The target, an anti-sigma factor antagonist: MPQGPPPAAAIAARADGHLKVAVSGEIDILSAPQLRVTLEEAFSDGCRVVEVDFSGVEFCDCYGLGVLLEARRRAADQGTVLRLVSVTSPLVQRLLHHRYSGGPARPAPRSEQPKDSLILSSLI

The starting design, a 65-residue minibinder: MMEVARLMKEIAKAIAKVEDEEDKDKAYSIEDYAANKLRYMGLSIEEMLKVLEKALKEVEKILNQ

The two are predicted to dock like this:
């Protein structure tokens, strides 16, 4: 069985202003960029509803979360309905509950923060 | 890159074990800071691993306090 990186995301259906993005596997530093590209394509399509299907997702880290937060902000800015559906992994459920649905809305980080050096120096 | 992804997963798993909500916020801030460094600083894989190992140690301090 090939061991290449699995596809993180693909547009699975498009009809009548609705678009479904299927996501699978682990969303991490390796796969989050593909999720970002796929969602950018979905929003550029001009659909009214984007539905992101998490049924195949076992794990999502902060790189994946960042992409989802950017997508949420873009959807709000252009009036598109964004839904994250079929979130079955307990790890993903807890992440999204705490950092996506249950936490205060935060802008996605766009620039590096000077605190990187402070954290490293304080840990010597 | 497989080791980088593995360390990111270990950090996320450690954060999931943190039960106090304020401590969890601190742990997520550590993860965010490390991830931004990896995203924007053009680090070699070896440098990325060092950043993530330090971040994991910080999260583990929170978890084990």
């Amino acid at each position: 069985m090939p061991q290449g990186p699995p596809p993180a995301a693909a547009i699975a259906a498009r009809a009548d202003g609705h678009l479904k993005v299927a996501v699978s596997g682990e969303i991490d530093i390796l796969s989050a960029p593909q999720l970002r590209v796929t969602l950018e394509e979905a929003f550029s399509d001009g659909c009214r509803v984007v539905e992101v299907d998490f049924s195949g997702v076992e794990f999502c880290d902060c790189y994946g979360l960042g992409v989802l937060l950017e997508a949420r902000r873009r959807a709000a800015d252009q009036g598109t309905v964004l839904r994250l559906v079929s979130v079955t992994s307990p790890l993903v459920q807890r992440l999204l509950h705490h950092r996506y649905s249950g936490g205060p809305a935060r802008p996605a980080p766009r620039s590096e923060q000077p605190k990187d050096s402070l954290i490293l120096s304080s840990l010597i | 890159m497989m080791e980088v992804a593995r360390l990111m997963k270990e950090i996320a798993k450690a954060i999931a074990k943190v039960e106090d909500e304020e401590d969890k916020d601190k742990a997520y801030s550590i993860e965010d800071y490390a991830a931004n460094k990896l995203r924007y600083m053009g680090l070699s894989i070896e440098e990325m691993l060092k950043v993530l190992e330090k971040a994991l140690k910080e999260v583990e301090k929170i978890l084990n306090q």

The site on the target combines nonpolar and aromatic residues, including I29, L30 and F59 in loops and Y63, L91 and L95 in helices, with polar ones such as E26, D61, R94, H98 and R99. Every structure and binding outcome here is computed rather than measured. Each candidate makes one substitution in the binder, building on the best design so far, and is compared with that design.

M8W alters helix 1 of the starting design, which has no reliably modelled position on the target. Is the prediction a stronger binder, a weaker binder or no change? A weaker binder. Its position stays uncertain, so contacts cannot explain why.

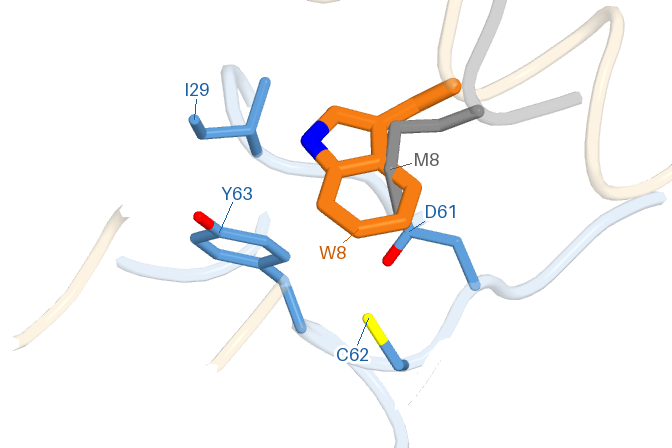
M8W, with the old side chain gray, the new one orange and target residues I29, D61, C62 and Y63 blue. These views use one predicted model apiece and draw its polar contacts as dashes; the text goes by what most predictions agree on, which may be fewer bonds.

Y40R replaces a helix 2 tyrosine whose partners are unknown. Would the binder be expected to hold on more firmly? No, less firmly. Trading the ring for a positive charge yields no dependable complex to interpret.

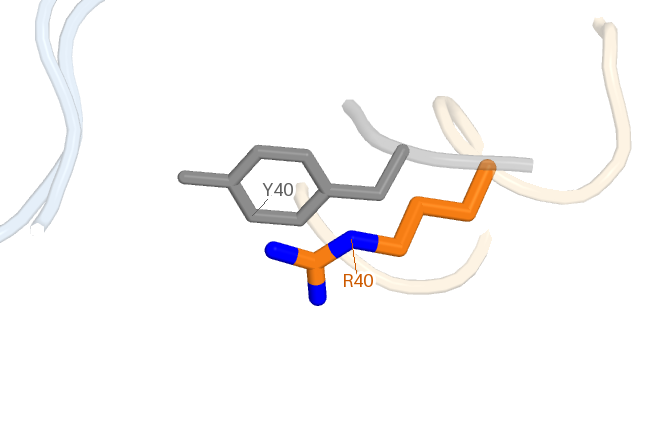
Y40R, with the old binder laid onto the new pose.

K9I exchanges a helix 1 lysine, also without known partners, for a branched nonpolar residue. Is predicted binding tighter, looser or the same? Looser. The docking remains unresolved, as does the cause.

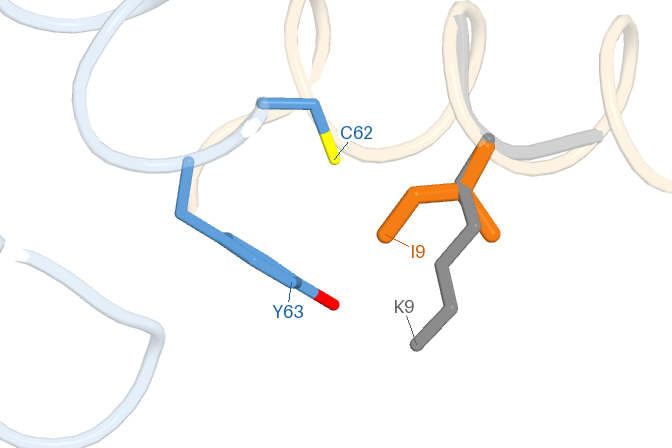
K9I near target C62 and Y63.

K37I makes the same exchange in helix 2, again with no contacts to go on. Where does it belong: predicted stronger, weaker or unchanged? Weaker. The isoleucine cannot be placed against the target with any certainty either.

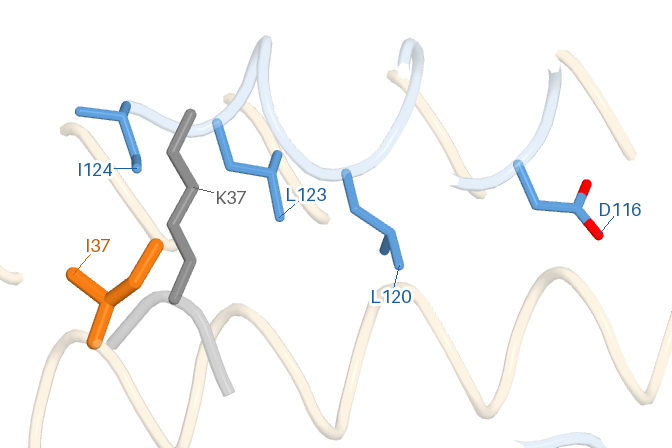
K37I near target D116, L120, L123 and I124.

E58W puts a large ring in place of a helix 3 glutamate with no established contacts. Would the modelled hold be firmer? No, about as firm as before. The binder still lacks a trustworthy position.

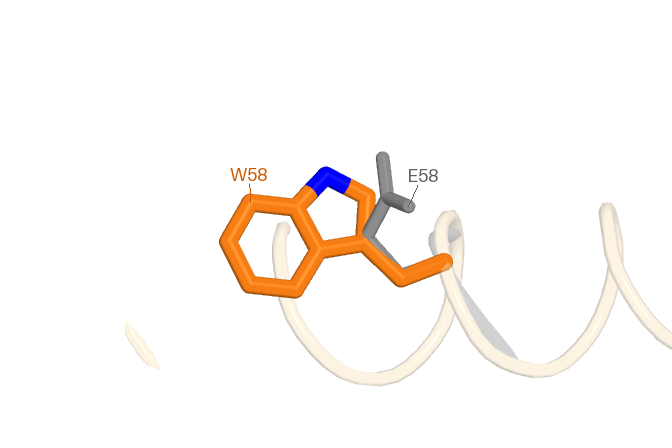
E58W, with the old binder laid onto the new pose.

Y33L replaces another helix 2 tyrosine of uncertain role. What is the computed verdict: tighter, looser or the same? About the same. The leucine rests against target L120, but without a clear benefit, so the starting design stays.

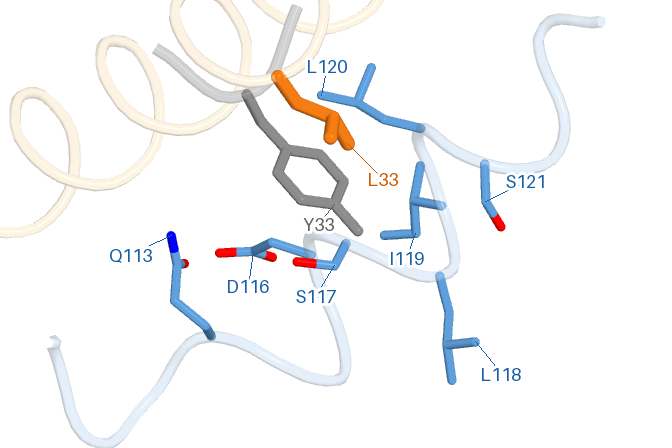
Y33L near target D116, L120 and S121.

M8L returns to the helix 1 methionine, whose contacts are unresolved. Does it sort as a stronger, weaker or unchanged binder in prediction? Far stronger, and M8L is carried forward. The leucine nestles against target I29 and Y63. Being branched and less flexible than methionine, and smaller than tryptophan, it probably fits this nonpolar patch better than either.

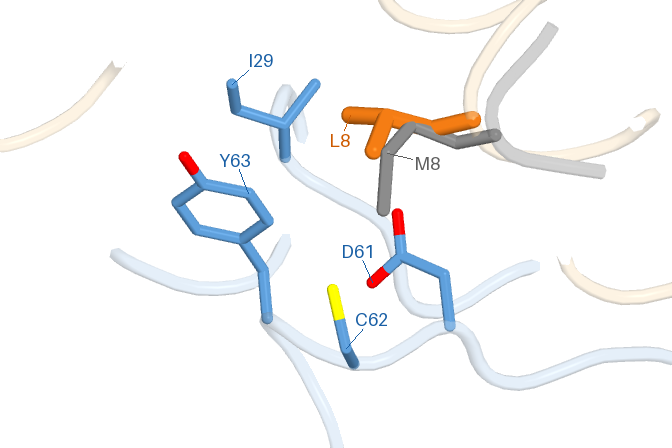
M8L near target I29, D61, C62 and Y63.

K9W removes a lysine that now forms a salt bridge with target E26 and lies against target F59. Would tryptophan give a firmer predicted grip? No, a far weaker one. The binder loses its well-defined position. Lysine seems to suit this spot by offering both a charged tip and a slim nonpolar stem, a pairing that tryptophan and isoleucine lack.

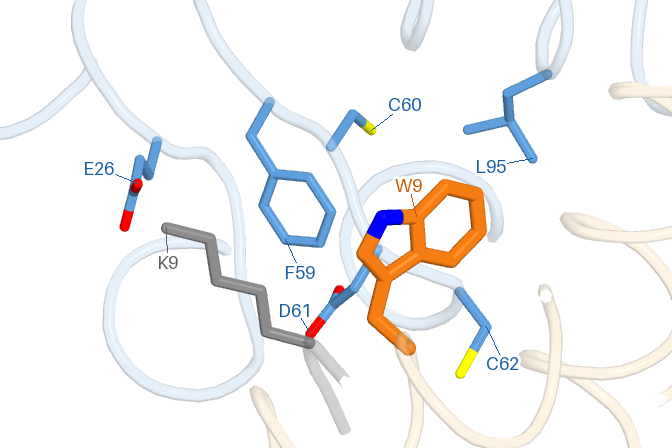
K9W on the earlier pose, near target E26, F59 and D61.

V4K changes a helix 1 valine that touches target I29. Is binding expected to be tighter, looser or the same? Far looser. No reliable complex emerges, plausibly because a long, charged side chain is a poor partner for that isoleucine.

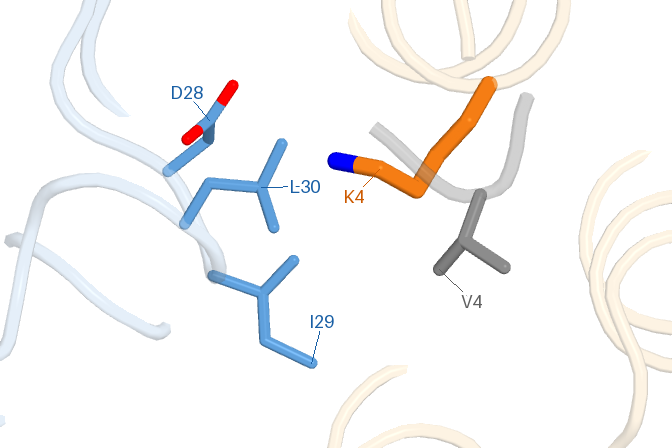
V4K near target D28, I29 and L30.

E58T replaces the helix 3 glutamate, which has no lasting contact with the target. Is the computed result stronger, weaker or unchanged binding? Far weaker. The binder shifts, its threonine meets target L123, and its K9 gains packing against target E26. These gains do not explain the decline, though threonine's low preference for helices may contribute.

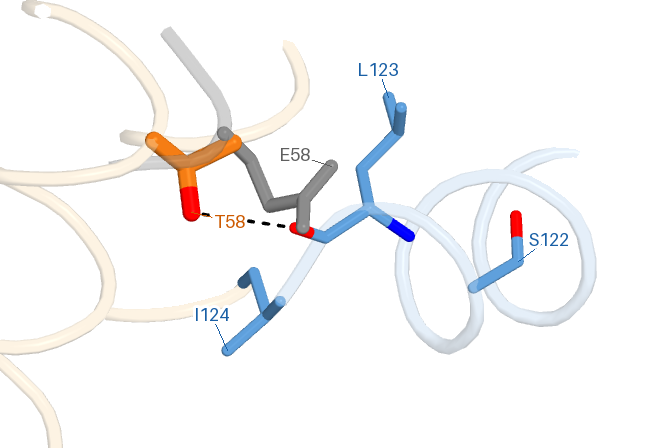
E58T near target S122, L123 and I124.

R39F swaps out a helix 2 arginine that leans on target Y63. Would the binder be predicted to hold more firmly? No, less firmly. The phenylalanine touches target C62 and Y63, but the binder moves. Its L8 leaves target I29 for D61 and C62, and its K24 and E31 lose packing on target H98 and C62, respectively. The rearrangement may cost more than the ring gains.

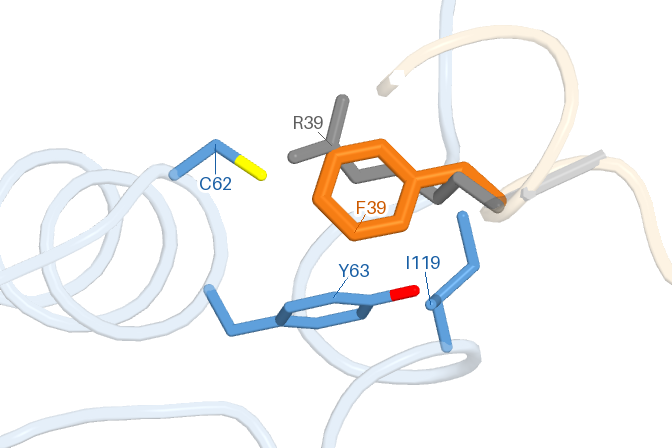
R39F near target C62 and Y63.

K24D reverses the charge of a helix 2 lysine lying against target H98. Is modelled binding tighter, looser or the same? Far looser. The docking becomes uncertain. Aspartate may be too short to replace that packing, and it adds negative charge to an already acidic stretch of the binder.

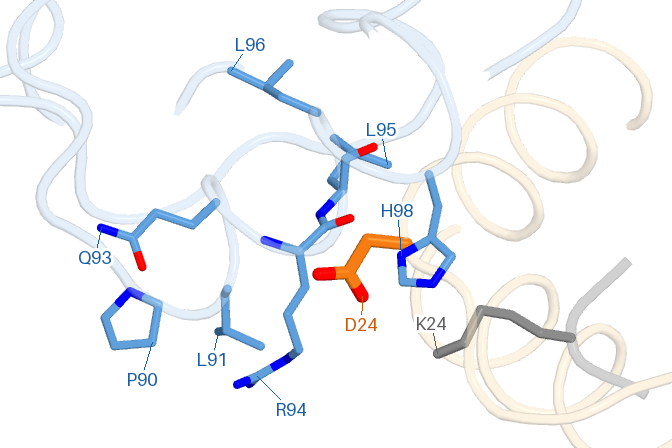
K24D on the earlier pose, near target R94, L95 and H98.

E21N alters a helix 2 glutamate that only grazes target H98. Which prediction fits: stronger, weaker or no change? Far weaker. The asparagine finds no steady partner, the binder shifts, and its A35 loses both packing and a backbone hydrogen bond with target Y63. The glutamate may help set the lie of the whole helix.

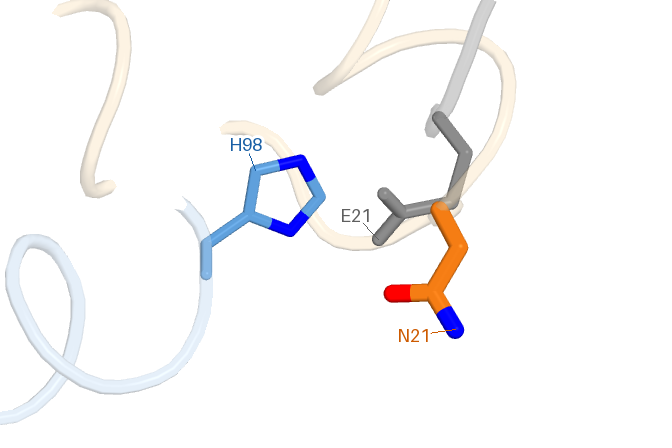
E21N near target H98.

K13L replaces a helix 1 lysine that has no regular partner on the target. Would leucine make the computed hold firmer? Yes, far firmer, and K13L joins M8L in the best design so far. The binder repositions, with the new leucine against target L91. This likely extends the nonpolar face of helix 1 and shields more greasy surface from water.

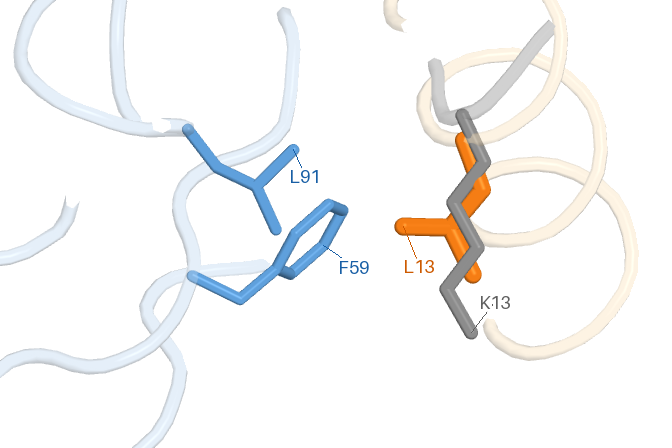
K13L near target F59 and L91.

L8Y changes the leucine that sits against target I29 and Y63. What is the predicted verdict: tighter, looser or the same? Far looser. The tyrosine lies on target D61 and C62 instead. The displaced binder picks up some contacts, but its K24 and E31 lose their packing. Together with M8W, this suggests that large rings fit poorly here.

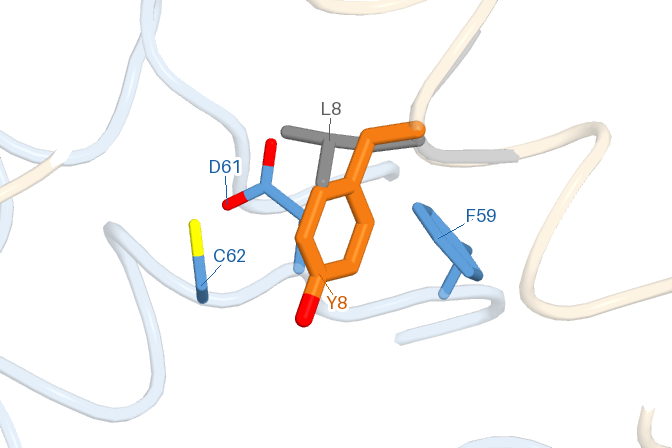
L8Y near target F59, D61 and C62.

D32E lengthens a helix 2 aspartate that forms a salt bridge with target R99. Is the modelled binder stronger, weaker or unchanged? Weaker. Glutamate keeps the charge but makes no consistent contact, so the bridge apparently depends on side-chain length too.

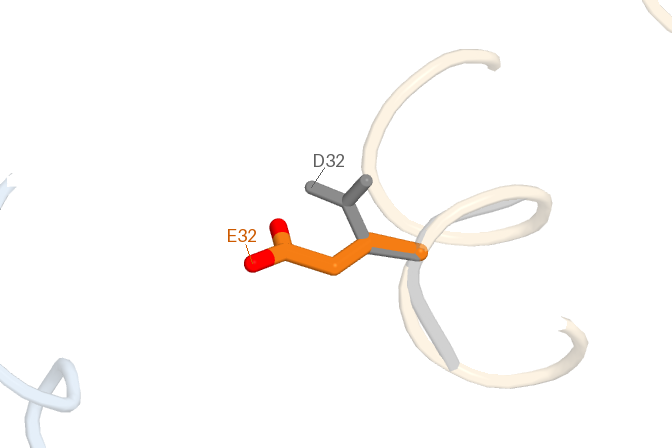
D32E, with the old binder laid onto the new pose.

I15A trims a helix 1 isoleucine with no persistent target contact. Would the binder be expected to grip more firmly? Yes, more firmly, and I15A is kept. The alanine has no steady partner either, but the binder resettles and its D25 gains a hydrogen bond to target H98. Its L8 leaves target Y63, and its K24 and E31 approach like charges on target R94 and D61. The benefit is probably indirect, perhaps arising from how the binder's helices fit together.

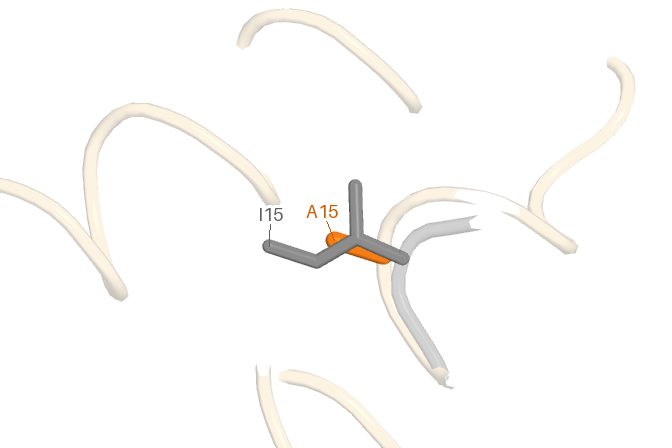
I15A, with the old binder laid onto the new pose.

D25R replaces the helix 2 aspartate now hydrogen-bonded to target H98. Does computed binding come out tighter, looser or the same? Far looser. The arginine has no stable contact, binder E21 loses its own bond to target H98, and binder Y28 leaves target L95. These losses seem to outweigh the gains, which include a salt bridge from binder E31 to target R99.

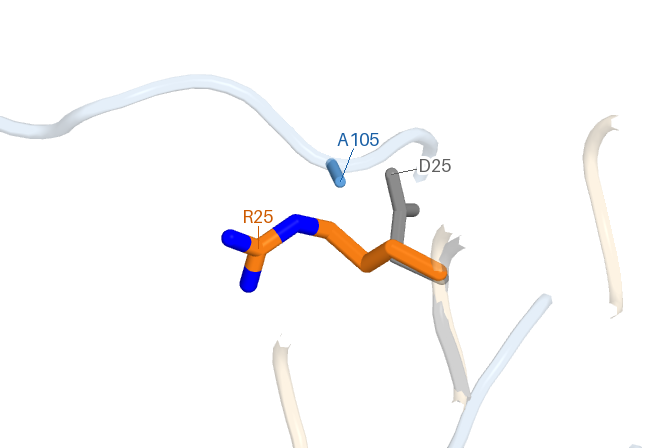
D25R near target A105.

E58Q neutralizes the helix 3 glutamate, which still has no lasting target contact. Is the predicted binder stronger, weaker or unchanged? Essentially unchanged, so E58Q is not kept. Glutamine also lacks a steady partner, and binder Y33 parts from target L120 at little apparent cost. Similar size and helix preference may explain the tolerance.

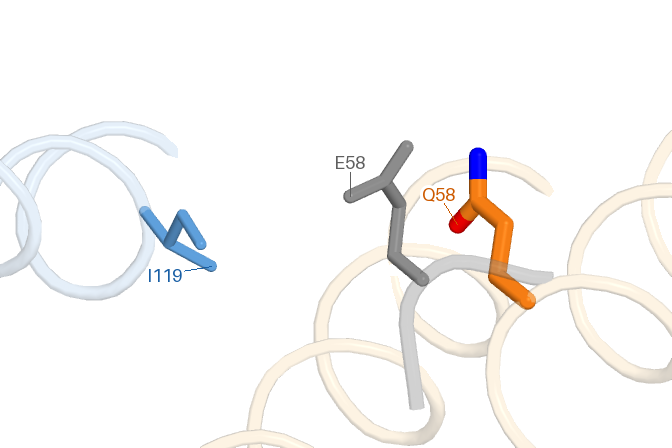
E58Q near target I119.

The best design overall carries M8L, K13L and I15A, has a confidently modelled interface and is predicted to bind far better than the start: MMEVARLLKEIALAAAKVEDEEDKDKAYSIEDYAANKLRYMGLSIEEMLKVLEKALKEVEKILNQ

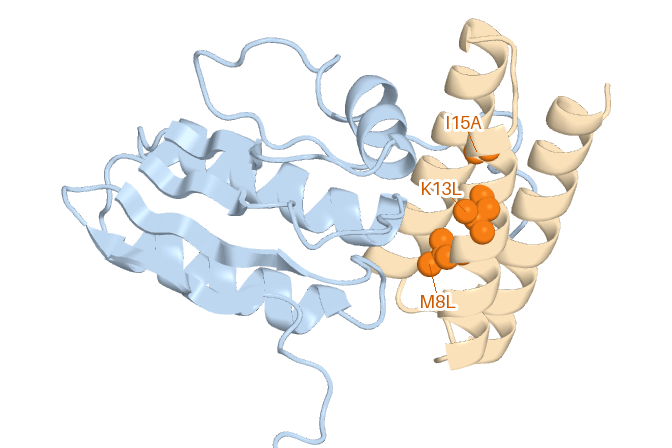
The final complex, with the target pale blue, the binder pale orange and the side chains that differ from the start as orange spheres.

Against this target, the predictions favor compact nonpolar side chains along helix 1 of the binder. V4 and L8 cover target I29, while binder A12 and L13 meet target F59, which has replaced L91 as that leucine's partner. Beside them, lysine at position 9 pairs with target E26, and alanine is preferred to isoleucine at position 15, away from direct contact.

On helix 2, the predictions favor a more polar face. Binder E21 and D25 hydrogen-bond to target H98, and the short acid at position 32 pairs with target R99. Binder K24 and Y28 lie against target R94 and H98, while binder E31, A35, L38 and R39 together cover target C62 and Y63.

The predictions disfavor large rings at binder positions 8, 9 and 39, lysine at 4, charge reversal at 24 or 25, asparagine at 21, a longer acid at 32 and threonine at 58. An added contact appears to help only when the rest of the interface can accommodate it.